The target is a DUF2249 domain-containing protein from unclassified Gammaproteobacteria.

Target sequence: MPHFPENPLANMAFDPSAIDRTIDLDEPDETAALAQVERLIAEAPPGQCLLLRFPPATGDGRETLFQPLGRFLLEARRAGRIARCLPAADGAGYVIALPASSESD

Starting minibinder sequence: SSEYINYIINKFSFFLDDAEDEEDEETALYFAAIVLLRAKKKGKFKKVKKVFLKLIKKKGLKKKFKKRLMRVLVEAKKNDSKIKVIKKVLKSQ

All structures here, and all judgments of whether a mutation helps, harms or spares binding, are computed rather than measured.

What does D24L/I34E do to the starting binder? In its second helix, D24 forms salt bridges with target R77 and R78, and I34 rests on target A89.

The mutant is expected to be a much weaker binder, and it cannot be placed reliably on the target. Leucine cannot pair with arginines, and glutamate puts a charge at a nonpolar contact, so either could be responsible. The starting design remains the baseline.

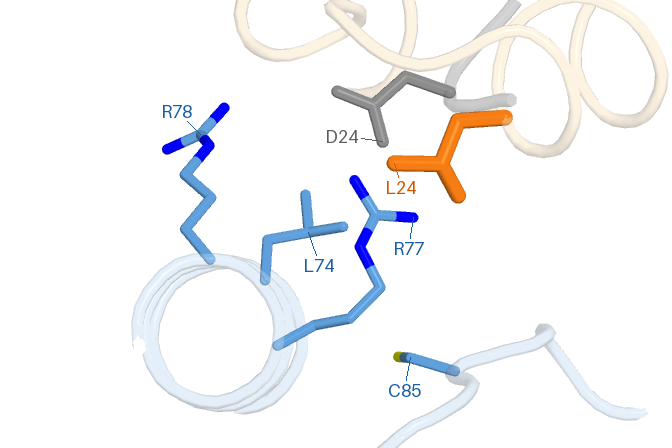
D24L is shown with target L74, R77, R78 and C85, with the old side chain in gray, the new one in orange and target residues in blue. These views use one predicted model apiece and draw its polar contacts as dashes; the description keeps to bonds found in a majority of the models.

How does K11Q/D24K fare? K11, in the binder's first helix, lies against target F66 and G91, while D24 pairs with the two arginines.

Binding is predicted to weaken greatly, and no dependable bound arrangement emerges. Lysine at 24 would probably be repelled by the arginines, though its effect cannot be separated from that of K11Q. Neither is kept.

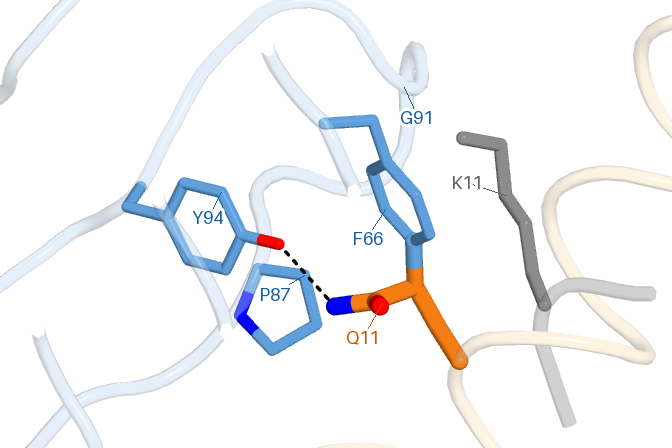
K11Q is shown with target F66, P87, G91 and Y94.

What happens with F31L, where the binder's second helix sets a phenylalanine against target P87?

This mutation is computed to be unfavorable and is dropped. The binder's position becomes uncertain. Aromatic rings stack well on proline, and leucine may be a poor substitute for that flat face.

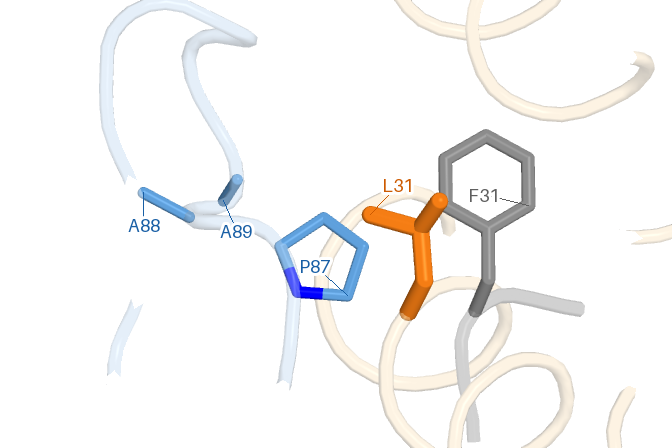
F31L is shown with target P87, A88 and A89.

And K11N, which shortens the side chain touching target F66 and G91?

The modelled interface improves, making this mutant the baseline. N11 keeps the F66 contact, leaves G91 and hydrogen-bonds to target Q67. The binder shifts, and its F14 loses touch with target L74. A compact, neutral amide may suit this spot better than a long, charged lysine.

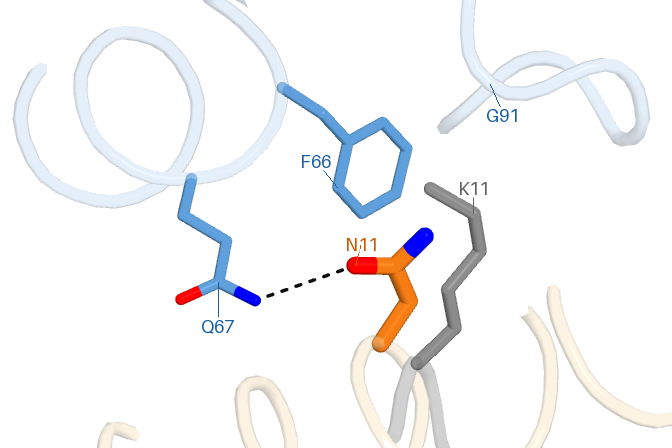
K11N is shown with target F66, Q67 and G91.

What about D24E, which lengthens the acid paired with target R77 and R78?

It is predicted to be deleterious and is not retained. E24 keeps its salt bridges and leans on target L74 and R77. The binder moves, bringing its F14, D18 and T27 into contact with target L74, R78 and L86, respectively. These gains do not explain the outcome, but the extra length may push the binder into a poorer fit.

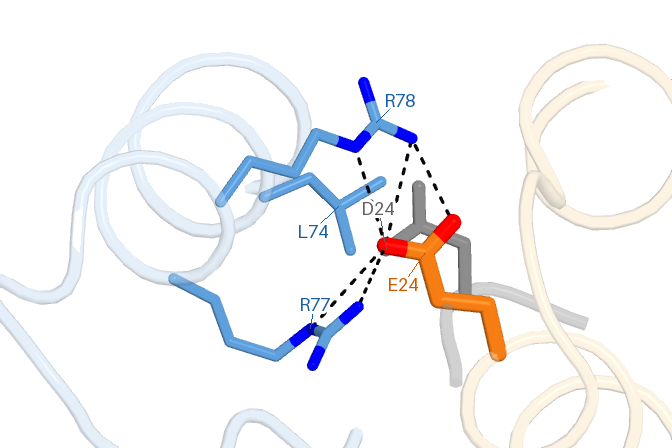
D24E is shown with target L74, R77 and R78.

How does the binder respond to Y7Q, which replaces a first-helix ring resting on target G91?

The mutant is expected to be a much stronger binder and becomes the baseline. Q7 only grazes target A57, but the binder resettles, with its F15 reaching target L74 and its R38 meeting target D90. The benefit may come from removing a bulky ring that hindered this seating.

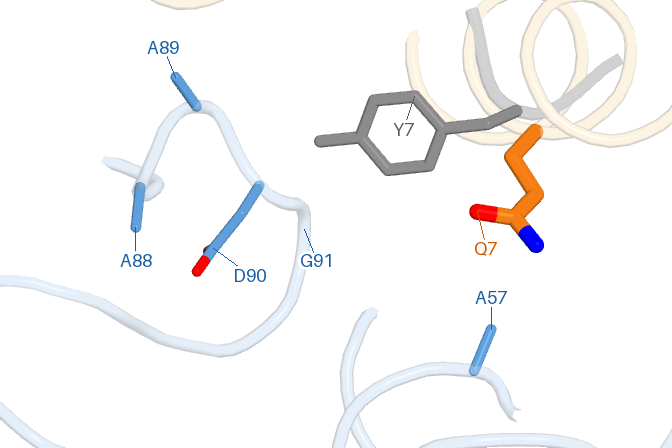
Y7Q is shown with target A57, A88, A89, D90 and G91.

What follows from F15P? Binder F15, in the first helix, now sits among target F66, L74, P87 and Y94.

The modelled interface deteriorates sharply, leaving no trustworthy placement, and the mutation is discarded. Proline offers less hydrophobic reach and lacks the backbone NH used in helical hydrogen bonding, so it probably distorts the helix too.

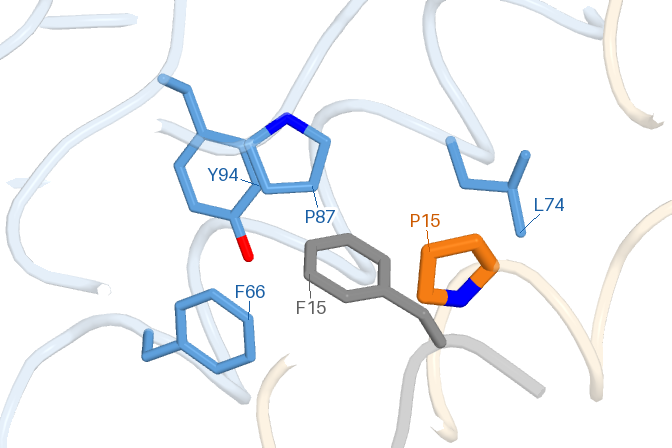
F15P is shown with target F66, L74, P87 and Y94.

What is the effect of D21E, in the loop between the binder's first two helices, where D21 forms a salt bridge with target R77?

It is computed to be strongly unfavorable, so the baseline stands. E21 retains the bridge and touches target R78. Elsewhere, binder Y30 meets target A13, while binder N10 loses a backbone hydrogen bond with target Q67. These modest differences do not account for so large a penalty.

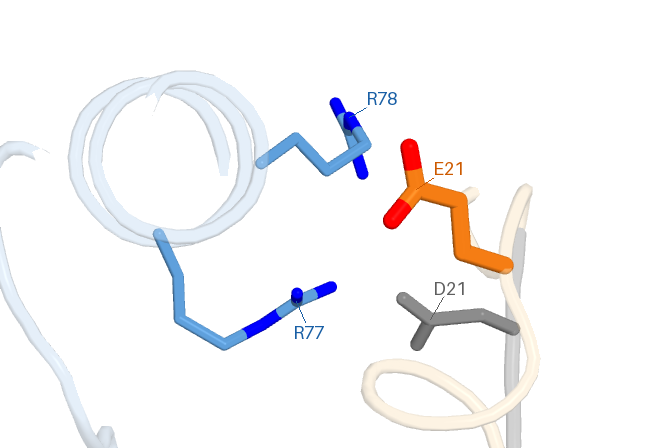
D21E is shown with target R77 and R78.

What if the mutant is D21E/E23Q? Like D21, binder E23 pairs with target R77; it also rests against that side chain and shares a backbone hydrogen bond with target R84.

The pair is predicted to weaken binding severely and is set aside. The model finds no convincing way to seat the binder. Neutralizing E23 should reduce attraction to R77, but D21E was already very costly alone, so the role of E23Q is unresolved.

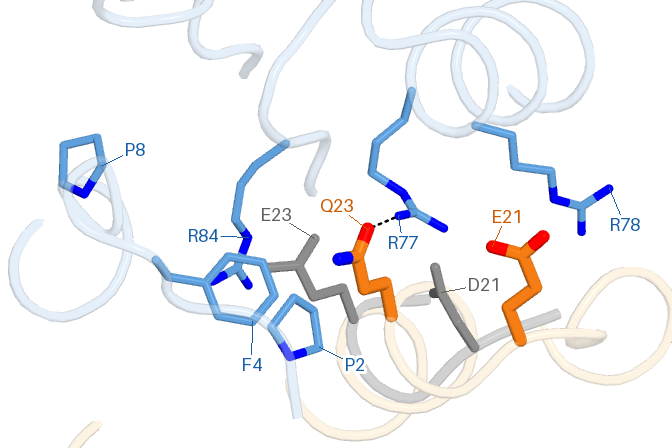
E23Q and D21E are shown with target residues including R77, R78 and R84.

How does N10K/F31Y compare with the baseline? Binder N10, in the first helix, shares a backbone hydrogen bond with target Q67, and F31 lies against target F66 and P87.

Together they are predicted to be beneficial, and both carry forward. K10 forms a salt bridge with target E63, and Y31 preserves the ring's contacts. Binder T27 gains target P87, while binder I83 leaves target F14. Adding a charge pair while keeping an aromatic face is a plausible explanation, but neither mutation can be credited alone.

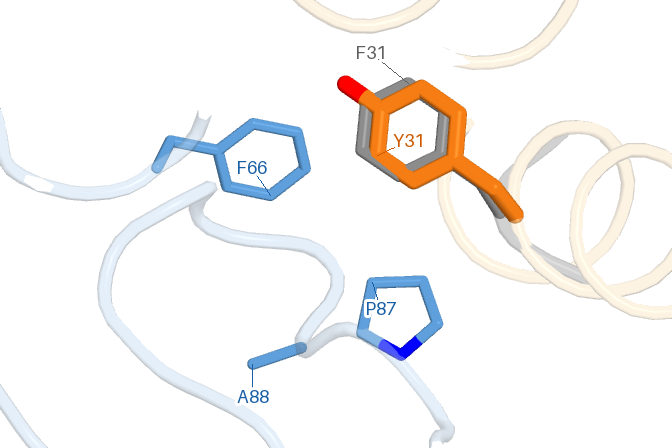
F31Y is shown with target F66, P87 and A88.

What does Y31S do, putting a small polar residue where the binder's tyrosine meets target F66 and P87?

A much weaker binder is expected, and Y31 stays. The mutant has no reliable binding position. Together with F31L, this suggests that the site needs a broad aromatic surface.

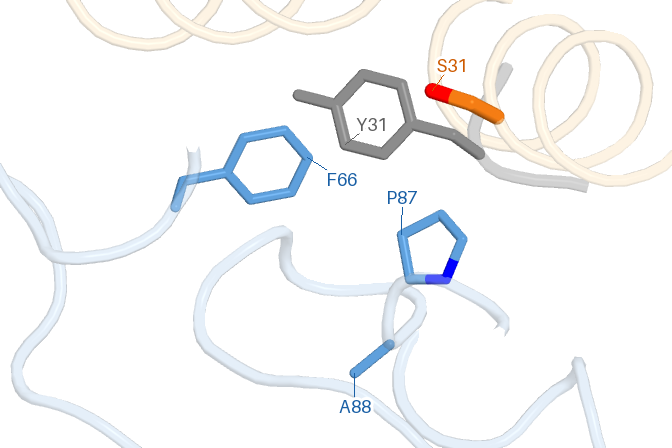
Y31S is shown with target F66, P87 and A88.

How about D24N, which keeps the size of the binder's partner for target R77 and R78 but removes its charge?

Predicted binding weakens greatly, and the baseline is unchanged. N24 merely brushes target L74, R77 and R78. Binder D18 also loses its salt bridge with target R71, and binder L90 leaves target L9. Since glutamate was unfavorable too, position 24 appears to need both negative charge and a short reach.

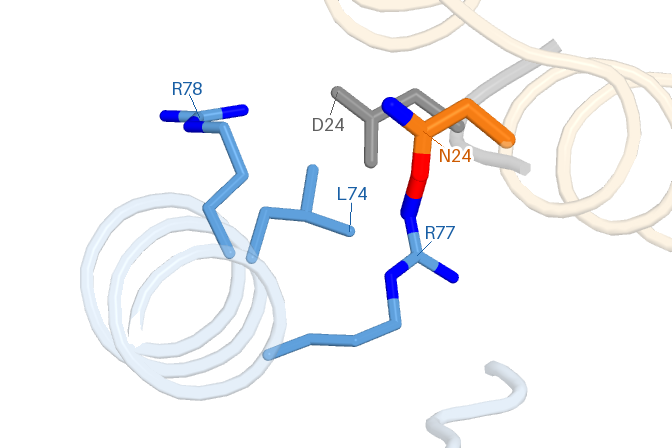
D24N is shown with target L74, R77 and R78.

What comes of E3I/F15L? E3, near the binder's N-terminus, touches target G59, and F15 contacts target F66, L74 and P87.

The combination is computed to be favorable and becomes the baseline. I3 makes no lasting contact and L15 touches only F66, but binder Y4 now lies along target A57, T58 and G59. That new contact may underlie the gain, though the two mutations' shares are unknown. Unlike proline, leucine suits a helix, which may be why it is tolerated.

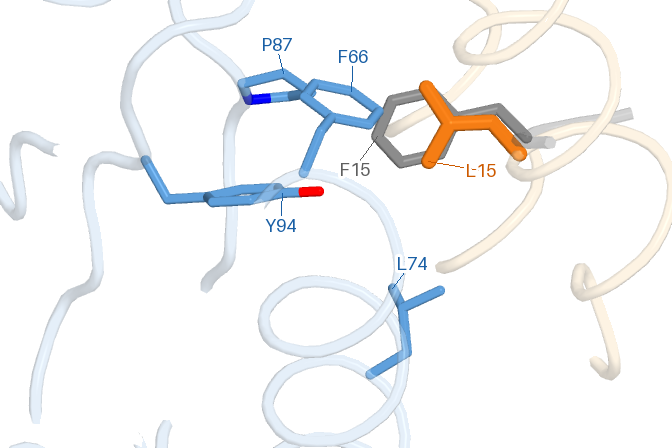
F15L is shown with target F66, L74, P87 and Y94.

What does K10R change, given the salt bridge between binder K10 and target E63?

It is predicted to be neutral, and lysine is retained. R10 only skims target G61, E63 and Q67, which suggests that a steady bridge here is not essential.

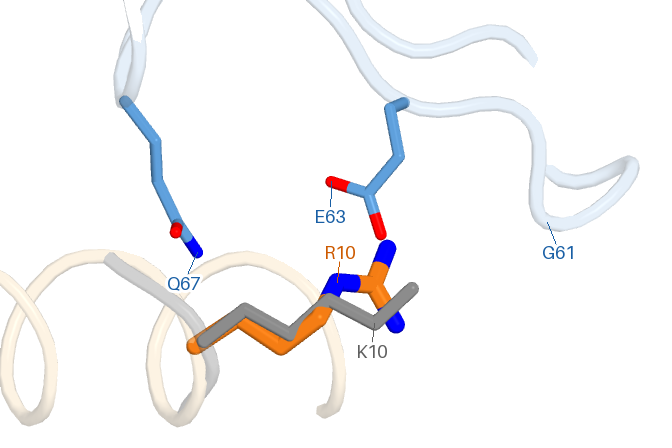
K10R is shown with target G61, E63 and Q67.

And K10R/E20K, which alters the same lysine and reverses the charge of a binder loop residue that rests on target R78 and forms a salt bridge with it?

Predicted binding is about the same, and neither mutation is adopted. R10 lightly touches target G61 and Q67. K20 still lies against R78 without the bridge, while binder E23 gains a salt bridge with target R84. Position 20 seems tolerant of either charge, perhaps helped by that new pairing.

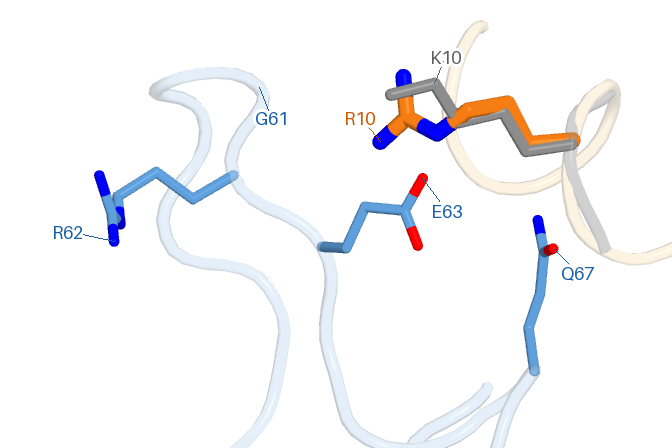
K10R is shown with target G61, R62, E63 and Q67.

What happens with N11V, where the binder's asparagine now simply rests against target F66?

The modelled interface deteriorates greatly, so N11 is kept. V11 still touches F66, but the binder shifts: its Y4 loses target A57 and T58, and its Q7 loses A57. Valine's branched, nonpolar side chain may seat the first helix differently, drawing the N-terminal end away from that target loop.

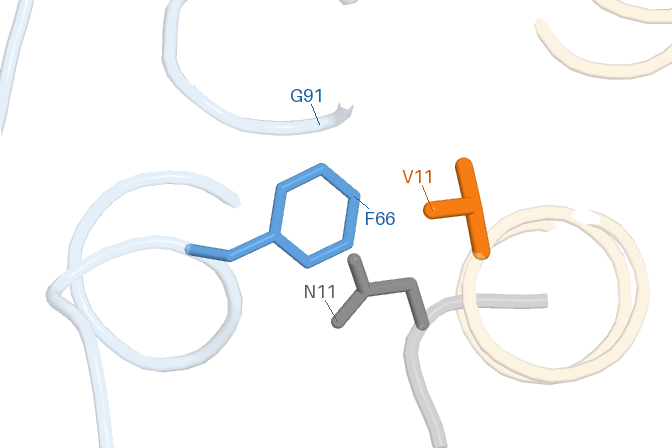
N11V is shown with target F66 and G91.

The best design overall carries E3I/Y7Q/N10K/K11N/F15L/F31Y. It has a confidently modelled interface and is expected to be a much stronger binder than the starting design.

Final sequence: SSIYINQIIKNFSFLLDDAEDEEDEETALYYAAIVLLRAKKKGKFKKVKKVFLKLIKKKGLKKKFKKRLMRVLVEAKKNDSKIKVIKKVLKSQ

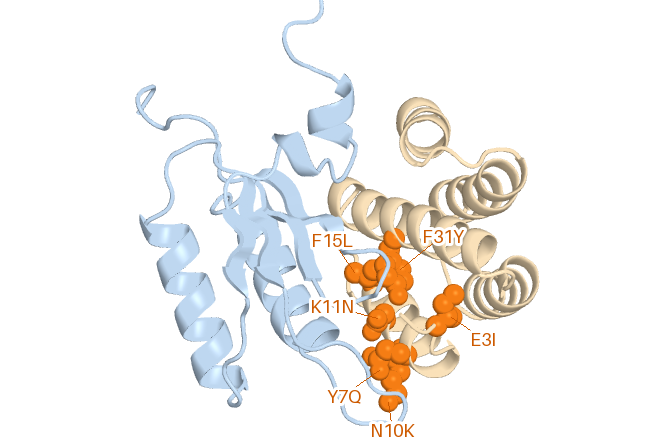
The whole final complex is shown with the target in pale blue, the binder in pale orange and side chains that differ from the start as orange spheres.

So what does this target want from a binder?

The predictions favor acids facing its arginines: binder D18 at R71, D21 and E23 at R77, and D24 at R77 and R78. Aspartate is preferred to glutamate at both 21 and 24, and 24 also appears to need its charge. Binder positions 10 and 20 are more forgiving.

Around target F66 and P87, the predictions favor hydrophobic cover from binder F14, leucine or phenylalanine at 15, and an aromatic ring at 31. Binder T27, Y30, I34, V35 and R38 extend the interface along target C85 to D90, though none was varied alone. In the first helix, asparagine is favored over lysine or valine at 11 and glutamine over tyrosine at 7, with nearby Y4 lying along target A57 to G59.

The changes to avoid, by these predictions, are proline at 15, loss of the ring at 31, valine at 11, a longer acid at 21 or 24, and loss of the negative charge at 24.